# A nanobody against an L7Ae-family ribosomal protein

The surface this nanobody covered comprised one face of a helix, the loop and strand following it, and part of a helix near the C-terminus. The target was an L7Ae/L30e/S12e/Gadd45 family ribosomal protein from Bacillota. All structures and binding outcomes here were computed, not measured.

Target sequence: MVNKIYSMIGIANRAGYLKVGETACVNAIKKNKAKIVLIADDASFNTKKKFVNMCNSKNIAFKIFGKKDEIGYSIGKSSISILAVCNNEFLNGFLKLFDGVSPENN

Starting nanobody: QVQLQESGGGLVQAGGSLRLSCAASGSNFPFYPAGWYRQAPGKEREFVATIVRNGRTNYADSVKGRFTISRDNAKNTVYLQMNSLKPEDTAVYYCAVTLLYLPGGRGPPDYWGQGTQVTVSS

Backbone model:
């Protein structure tokens, strides 16, 4: 569920596998360290445009979900629009959770 | 919330062409991967094509070289140009959007249209 996604974000951060914020995420994408980029649903148009374009160019997975304040709260910060997950085991964990979070598909 | 409405289906002779359109609602649609799926009677829904914001595409092997997906983000529209149609292309075609992009372009869709019937006669 959504709470499990935010909990996993917190665990990944404590384990040292998150890059947080625009500058860190740009670097992680450019260095091919980012396994999946998480983009807040209420991020600004320009933030979404920038990171969706970067991920598309580099063929890096991304997911749009959640809210900036809730993402920030999960890692002890105020408002976070963008994260990069830089570890394959955590990537697989997030993908499993995302399969269970989809809105009505049928 | 994204709402999707397909159009352009119909009856066509084998070897013919059709162009499907999918009108989407929502200001975030241009950021989302979009695609087409199809379902023939008695079969499971299957992947046809996807396109991401920068124009990168992916196709099912059964349609490569015959179908072309495209999008117009200013009009919130996705298209599927279907050429060299075969009777086995007969299906309901669904427009779909995902909030998840995976390399290879086949993330599970989050939003679906109601579908448009394509019937290819021999």
């Amino acid at each position: 569920m959504v709470n499990k996604i935010y909990s996993m974000i917190g665990i990944a951060n404590r384990a040292g596998y998150l890059k947080v914020g625009e500058t860190a995420c740009v670097n992680a994408i450019k260095k091919n360290k980012a396994k999946i980029v998480l983009i807040a649903d209420d991020a600004s148009f320009n933030t979404k445009k920038k990171f969706v374009n970067m991920c598309n160019s580099k063929n890096i997975a991304f997911k749009i979900f959640g809210k900036k304040d809730e993402i920030g709260y999960s890692i002890g910060k105020s408002s976070i629009s963008i994260l990069a997950v830089c570890n394959n085991e955590f990537l697989n964990g997030f993908l499993k959770l995302f399969d269970g979070v989809s809105p009505e598909n049928n | 919330q994204v709402q999707l409405q397909e159009s352009g289906g119909g009856l066509v002779q084998a070897g013919g062409s059709l162009r499907l359109s999918c009108a989407a609602s929502g200001s975030n649609f241009p950021f989302y991967p979009a695609g087409w799926y199809r379902q023939a009677p008695g079969k499971e829904r299957e992947f046809v094509a996807t396109i991401v914001r920068n124009g990168r595409t992916n196709y099912a092997d059964s349609v490569k070289g015959r179908f072309t997906i495209s999008r117009d983000n200013a009009k919130n529209t996705v298209y599927l140009q279907m050429n060299s149609l075969k009777p086995e292309d007969t299906a309901v075609y669904y427009c779909a959007v995902t909030l998840l992009y995976l390399p290879g372009g086949r993330g599970p869709p989050d939003y679906w249209g109601q579908g448009t019937q394509v019937t290819v006669s021999s």

Numbering runs sequentially along each chain, without an antibody scheme. Every mutation was made in the binder, and each step was compared with the baseline, the best design up to that point.

## Step 1: p.Asn54Gln + p.Pro109Met

Asn54 in CDR2 rested against target Asn56, while Pro109 in CDR3 had no steady contact. Predicted affinity improved, and both mutations entered the baseline. Gln54 reached target Asn53 as well as Asn56, whereas Met109 stayed off the target. Glutamine's extra length was a plausible explanation, though neither mutation was tested alone.

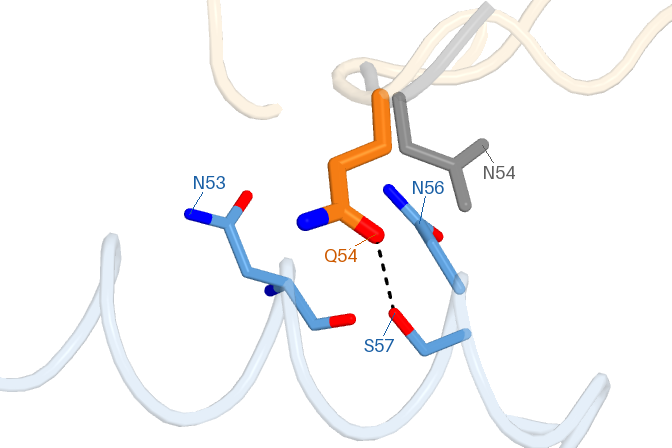
The p.Asn54Gln site beside target Asn53, Asn56 and Ser57, with the old side chain gray, the new one orange and target residues blue. Only one of the repeated predictions is pictured each time, with dashes for its possible hydrogen bonds; some don't hold up in repeat predictions, and the text doesn't count them.

## Step 2: p.Val52Ser

Binder Val52 in CDR2 also leaned on target Asn56. With serine in place, predicted binding was far weaker than for the baseline, so valine stayed. The complex could not be modelled reliably. A nonpolar side chain may have been needed to cover the asparagine or support the loop.

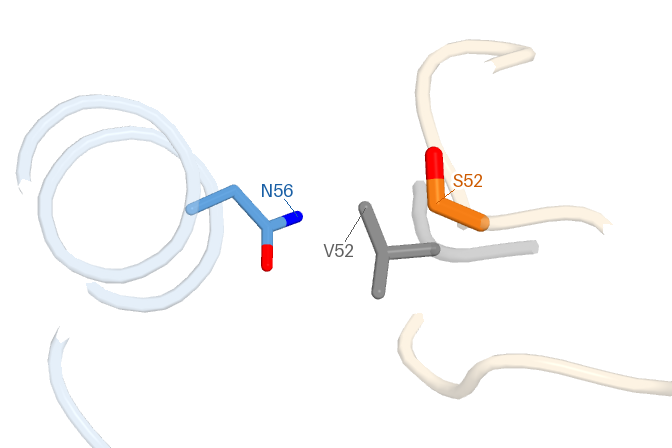
The p.Val52Ser site with target Asn56.

## Step 3: p.Phe31Met

Phe31 in CDR1 lay against target Phe45, Lys48, Lys49 and Val52, a helical patch whose lysine stems added to its greasy surface. Methionine sent predicted binding up and was carried forward. It touched the same residues, while binder Leu99 lost contact with target Lys63. The contacts did not explain the gain.

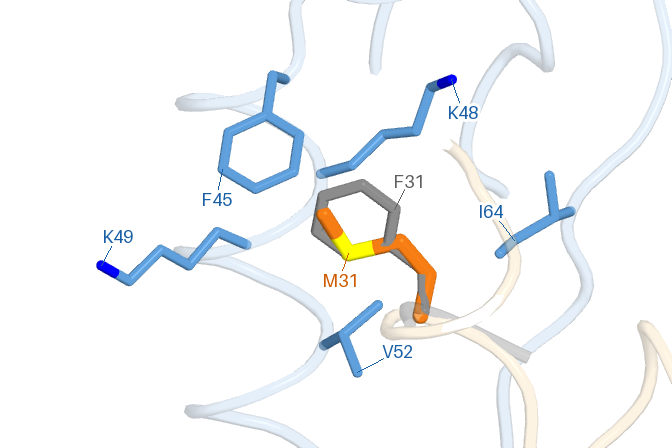
The p.Phe31Met site among target Phe45, Lys48, Lys49, Val52 and Ile64.

## Step 4: p.Val52Thr + p.Pro103Ala

Binder Val52 touched target Asn56, and binder Pro103 in CDR3 sat against target Asn59 and Ala61. This pair greatly weakened predicted binding and was dropped. No dependable docking emerged. Threonine, like serine, put a hydroxyl at position 52, but losing proline's rigidity could equally have unsettled CDR3.

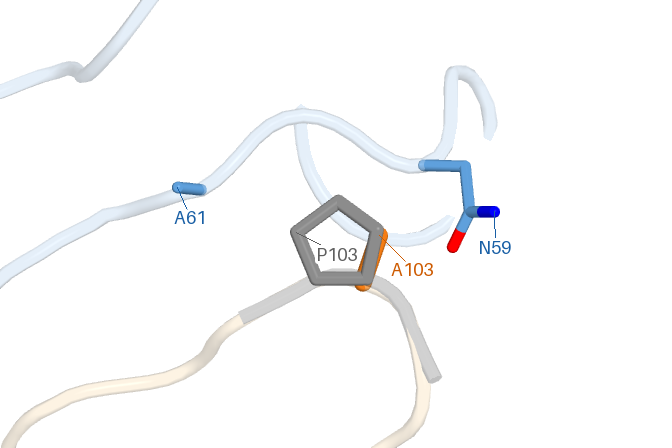
The p.Pro103Ala site with target Asn59 and Ala61.

## Step 5: p.Ser27Lys + p.Leu100Ile

Ser27 in CDR1 grazed target Phe45, and Leu100 in CDR3 nestled against target Lys63, Leu95 and Phe98. Predicted affinity worsened sharply, leaving the baseline unchanged. Lys27 found no steady partner. Ile100 kept target Lys63 and Phe98 but exchanged Leu95 for Val101, and binder Arg53 lost its hydrogen bonds to the helix. This step alone could not separate the mutations.

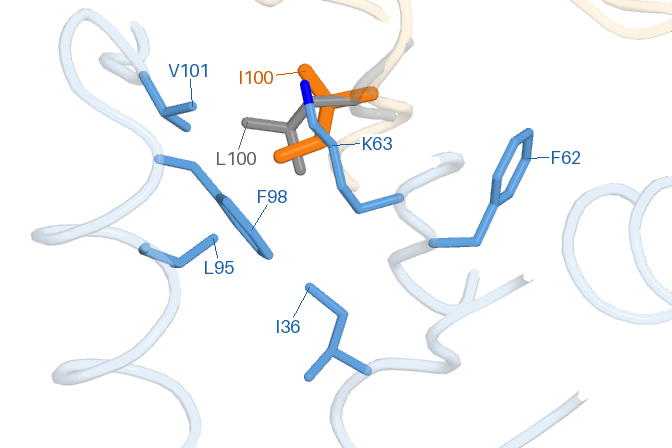
The p.Leu100Ile site with target Lys63, Leu95, Phe98 and Val101.

## Step 6: p.Leu100Ile

Here only Leu100 changed, from its seat against target Lys63, Leu95 and Phe98. With isoleucine in place, predicted binding was far weaker, and leucine was retained. Contact with target Leu95 was again missing. This mutation was thus enough to account for the previous loss, probably because isoleucine, branching nearer the backbone, fitted the hydrophobic patch differently.

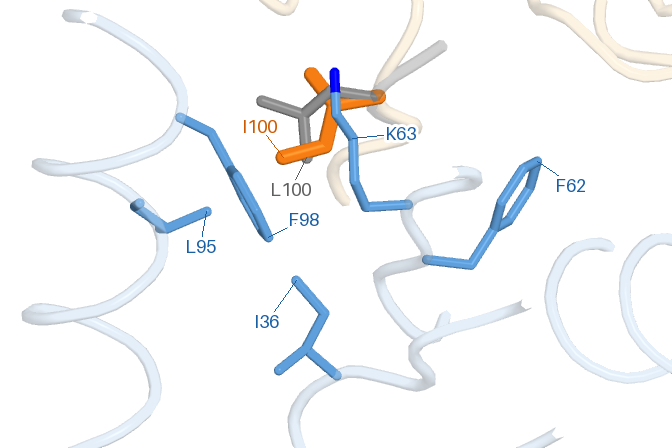
The p.Leu100Ile site with target Ile36, Lys63, Leu95 and Phe98.

## Step 7: p.Leu99Ile + p.Tyr101Arg

These CDR3 residues paired with the target strand through backbone hydrogen bonds, Leu99 to Ile64 and Tyr101 to Phe62. Tyr101 also hydrogen-bonded to target Asn59 and lay against Ile60 and Phe62. Predicted binding went far down, and the pair was discarded. The binder's placement became uncertain. Arginine may have been a poor substitute for a ring on this lysine-rich surface, though isoleucine could have contributed.

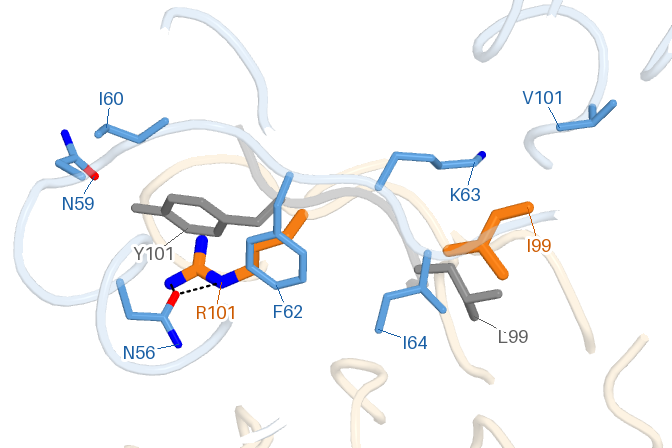
The p.Leu99Ile + p.Tyr101Arg sites along target Asn59, Ile60, Phe62, Lys63 and Ile64.

## Step 8: p.Arg56Lys + p.Leu99Ser

Arg56 in CDR2 hydrogen-bonded to the backbone of target Asn56 and touched Asn59; Leu99 lay against target Ile64. The mutations left predicted binding about as it was and were not adopted. Lys56 bonded to the backbone of target Asn56 and Ser57. Ser99 preserved the strand pairing and added a hydrogen bond to target Lys63. Position 99 apparently mattered more for its backbone than its bulk, unless opposing effects cancelled.

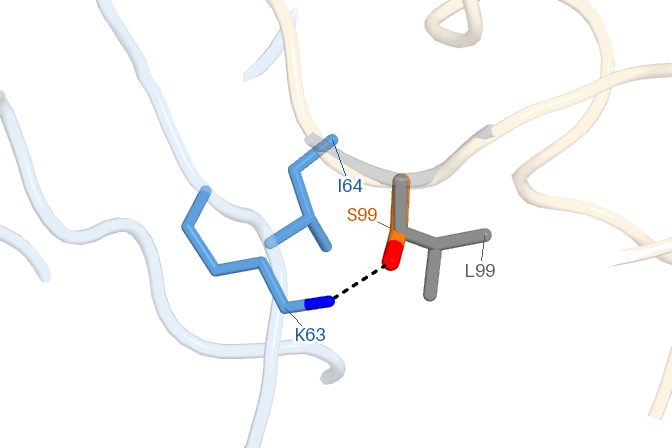
The p.Leu99Ser site with target Lys63 and Ile64.

## Step 9: p.Met31Phe + p.Leu100Phe

Met31 covered the helical patch around target Phe45, and Leu100 touched target Lys63, Leu95 and Phe98. Predicted affinity worsened greatly, so neither mutation was kept. Both rings retained the old partners, and Phe100 added target Ile36, but binder Arg53 and Gln54 lost their backbone hydrogen bonds to target Asn56. Extra bulk at position 100 may have shifted the binder, although position 31 had changed too.

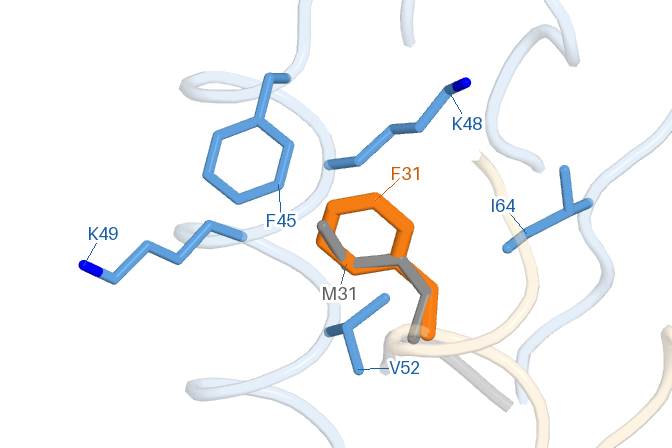
The p.Met31Phe site among target Phe45, Lys48, Lys49 and Val52.

## Step 10: p.Arg53Asp + p.Gln54Ser

Arg53 in CDR2 lay along target Lys49 and Val52, despite sharing the lysine's charge, and hydrogen-bonded to Asn53. Gln54 touched target Asn53 and Asn56, and both binder residues bonded to Asn56 through their backbones. With the pair in place, predicted binding was much weaker, and the baseline stood. Asp53 formed a salt bridge with target Lys49 but lost everything else, while Ser54 only brushed Asn56. Matching charges evidently could not repay the lost reach.

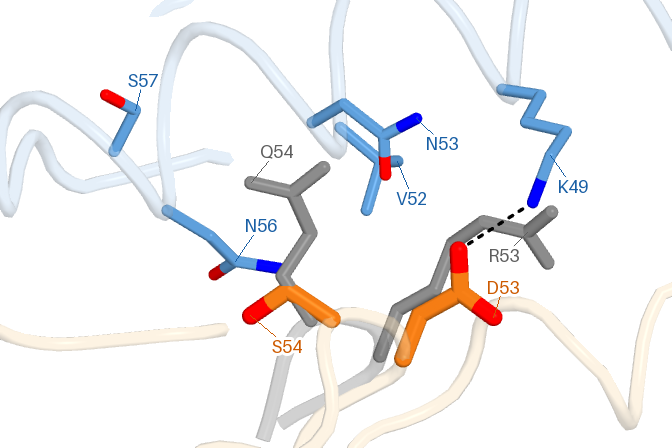
The p.Arg53Asp + p.Gln54Ser sites facing target Lys49, Val52, Asn53 and Asn56.

## Step 11: p.Tyr32Lys + p.Arg56Leu

Tyr32 in CDR1 rested on target Ile64, and Arg56 bonded to the backbone of target Asn56. Predicted binding dropped steeply, and both mutations were set aside. No trustworthy arrangement was found. Lysine brought charge to a hydrophobic contact and leucine removed a hydrogen-bond donor; either could have been responsible.

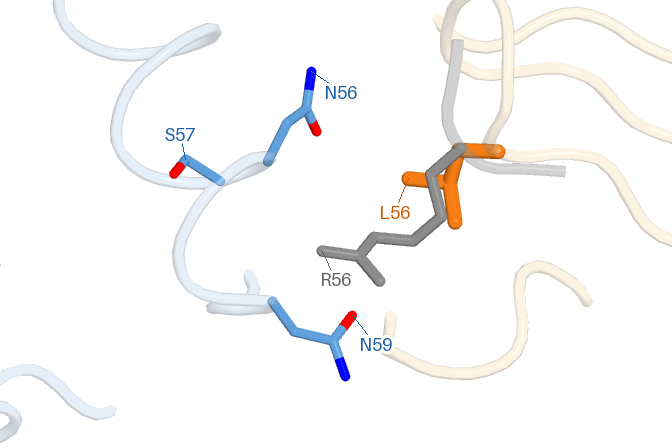
The p.Arg56Leu site near target Asn56, Ser57 and Asn59.

## Step 12: p.Ser27Gly + p.Pro108Leu

Both residues sat at the rim, Ser27 skimming target Phe45 and Pro108, in CDR3, skimming target Asp99. The pair weakened predicted binding markedly and was not kept. Gly27 had no steady contact, and Leu108 met target Ser102 and Pro103. These contacts hardly explained the loss, though both mutations could have loosened their loops.

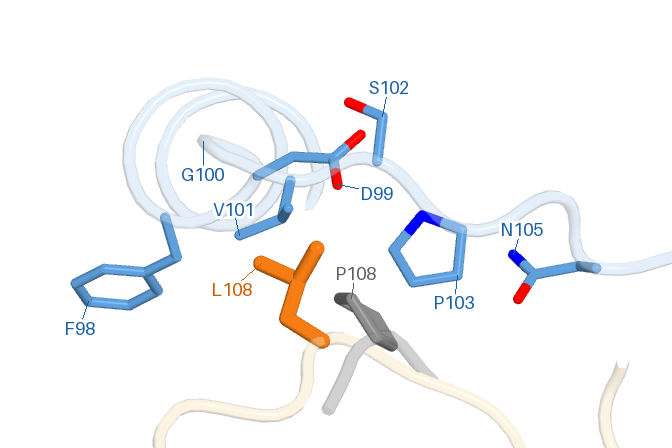
The p.Pro108Leu site beside target Asp99, Ser102 and Pro103.

## Step 13: p.Tyr32Gly

This mutation removed the Tyr32 ring that rested on target Ile64. Predicted affinity worsened, and tyrosine stayed. Gly32 scarcely reached target Phe62, and binder Pro33 lost its contact there. Binder Met31 now touched target Ile64, apparently without compensating. The ring probably both covered the strand and positioned its neighbors.

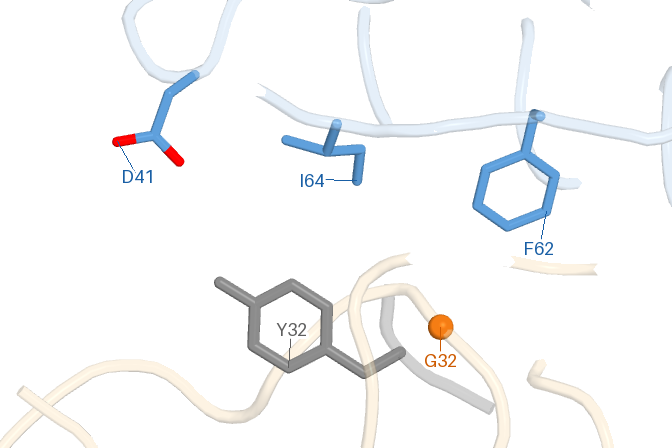
The p.Tyr32Gly site with target Asp41, Phe62 and Ile64.

## Step 14: p.Arg56Ile + p.Tyr101Phe

Arg56 hydrogen-bonded to the backbone of target Asn56, and Tyr101 to target Asn59. With both replaced, predicted binding was far weaker than for the baseline, which was retained. Ile56 merely touched target Asn56. Phe101 kept its pairing with target Phe62 but lost Asn59 and Ile60. The polar end of the helix seemed to need hydrogen-bonding partners, and a new salt bridge from binder Asp110 to target Lys63 did not make up for them.

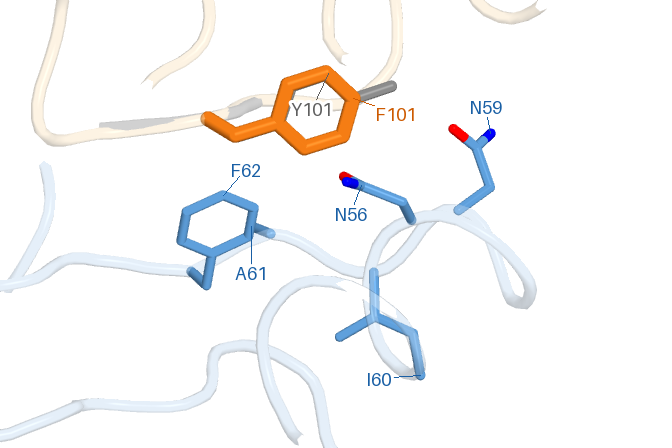
The p.Tyr101Phe site with target Asn59, Ile60 and Phe62.

## Step 15: p.Arg53Tyr + p.Leu99Trp

Arg53 lay along the target helix, bonding to Asn53 and Asn56, while Leu99 paired with target Ile64. Predicted binding fell a long way, and the pair was dropped. Tyr53 still covered target Lys49, Val52 and Asn53, but without hydrogen bonds. Trp99 touched target Lys63 and Pro103 and lost the pairing with Ile64. Either loss could have been costly.

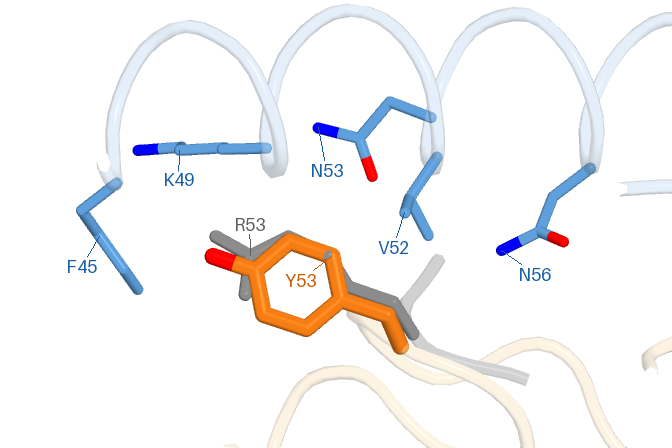
The p.Arg53Tyr site against target Lys49, Val52, Asn53 and Asn56.

## Step 16: p.Asn28Asp + p.Thr98Ser

Asn28 in CDR1 hydrogen-bonded to target Lys48, and Thr98 in CDR3 had no steady contact. Together the mutations strengthened predicted binding and joined the baseline. Asp28 made a salt bridge with target Lys48, despite the nearby negative charge of target Asp41, while Ser98 remained out of contact. Adding charge without changing size was the likelier cause, though it was not isolated.

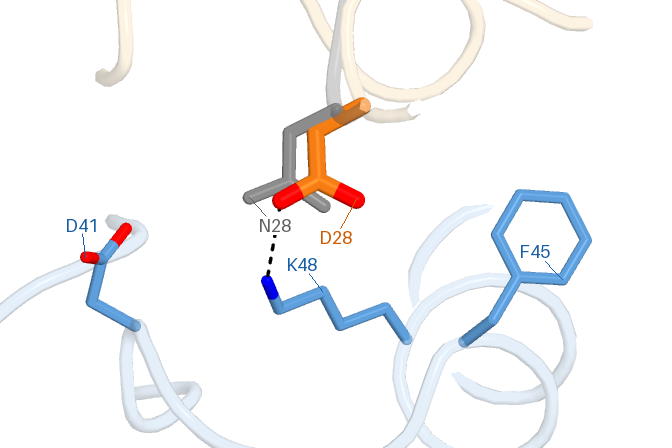
The p.Asn28Asp site with target Asp41, Phe45 and Lys48.

## Step 17: p.Met31Phe

Met31, against target Phe45, Lys48, Lys49 and Val52, reverted to the starting residue. Predicted affinity was about maintained, and methionine stayed. Phe31 made the same contacts, although binder Arg53 no longer rested on target Lys49. Methionine's earlier advantage thus seemed to depend on context, and suspicion for step 9 fell more heavily on p.Leu100Phe.

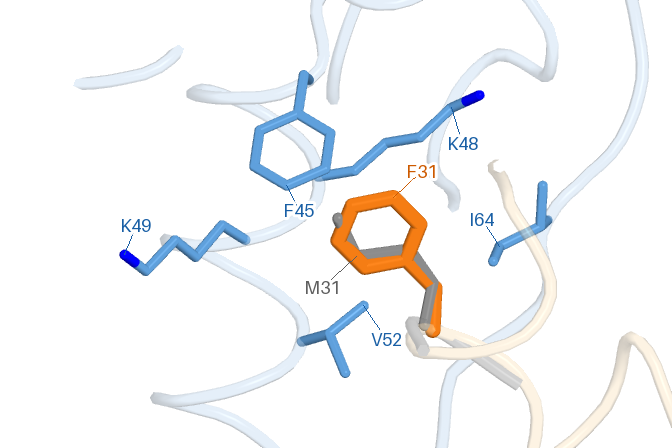
The p.Met31Phe site with target Phe45, Lys48, Lys49, Val52 and Ile64.

## Step 18: p.Leu99Met + p.Tyr101Asp

Leu99 and Tyr101 paired with target Ile64 and Phe62, and the tyrosine also reached Asn59 and Ile60. With these mutations, predicted binding was much weaker, so the baseline held. The strand pairing survived, and Met99 added target Lys63. Asp101 bonded to target Asn56 but gave up Asn59 and Ile60, while binder Arg56 lost its contacts. Removing the tyrosine was the more likely cause, suggesting that strand pairing alone was insufficient.

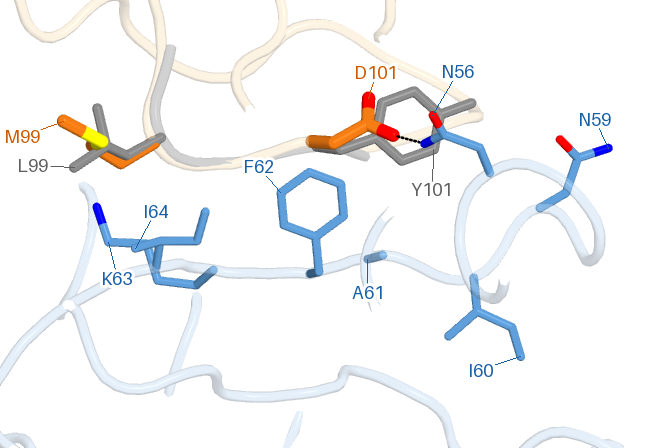
The p.Leu99Met + p.Tyr101Asp sites along target Asn56, Asn59, Ile60, Phe62, Lys63 and Ile64.

## Step 19: p.Arg53Phe + p.Gln54Thr

Arg53 and Gln54 spanned the target helix from Lys49 to Asn56, hydrogen-bonding to Asn53 and Asn56. Predicted binding went far down, and neither mutation was adopted. Phe53 touched target Val52 and Asn53, and Thr54 only Asn56, with the hydrogen bonds gone. As in step 10, this face appeared to prefer long polar side chains.

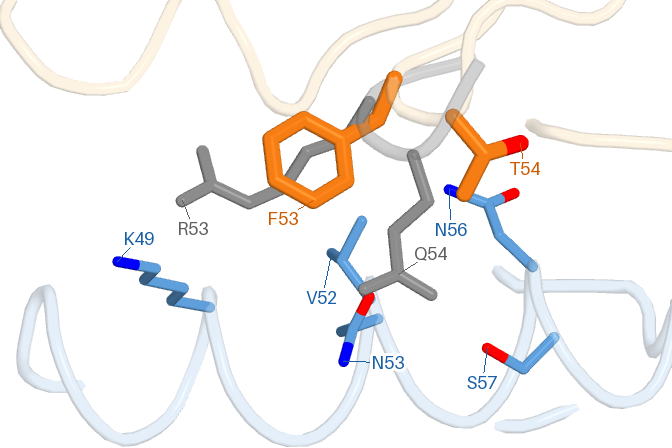
The p.Arg53Phe + p.Gln54Thr sites facing target Lys49, Val52, Asn53 and Asn56.

## The resulting design and what the target wants

The best design came from step 16 and carried p.Asn28Asp + p.Phe31Met + p.Asn54Gln + p.Thr98Ser + p.Pro109Met. Its predicted binding was far better than the starting nanobody's, with a confidently modelled interface.

Final nanobody: QVQLQESGGGLVQAGGSLRLSCAASGSDFPMYPAGWYRQAPGKEREFVATIVRQGRTNYADSVKGRFTISRDNAKNTVYLQMNSLKPEDTAVYYCAVSLLYLPGGRGPMDYWGQGTQVTVSS

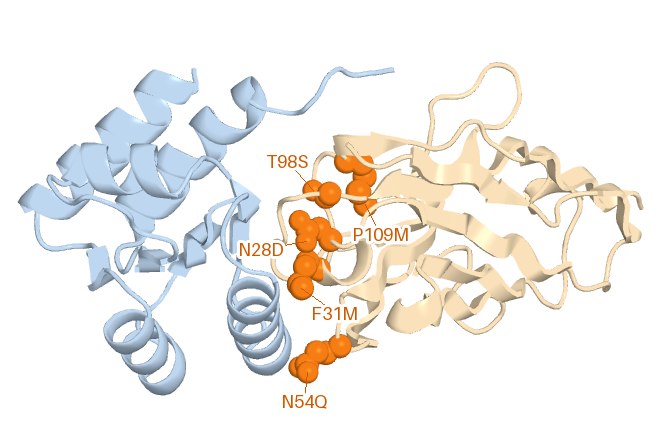
The whole final complex, with the target pale blue, the binder pale orange and side chains that differ from the start as orange spheres.

In CDR1, the predictions favored aspartate at 28 facing target Lys48, methionine or phenylalanine at 31 on the patch around target Phe45, and tyrosine at 32 over target Ile64. In CDR2, they favored nonpolar valine at 52, long polar Arg53 and Gln54 along the helix, and arginine or perhaps lysine at 56 to bond to the target backbone. In CDR3, they favored backbone pairing from positions 99 and 101 to target Ile64 and Phe62, leucine at 100 against target Leu95, and tyrosine at 101 reaching target Asn59 and Ile60.

The clearest things to avoid, each tested alone, were serine at 52, isoleucine at 100 and glycine at 32. Paired mutations also argued, less directly, against replacing Arg53 or Tyr101, putting a hydrophobic residue at 56, adding aromatic bulk at 99 or 100, and removing the prolines at 103 and 108. New salt bridges or extra contacts did not rescue predicted binding where the existing hydrogen bonds to the helix and its adjoining loop were lost.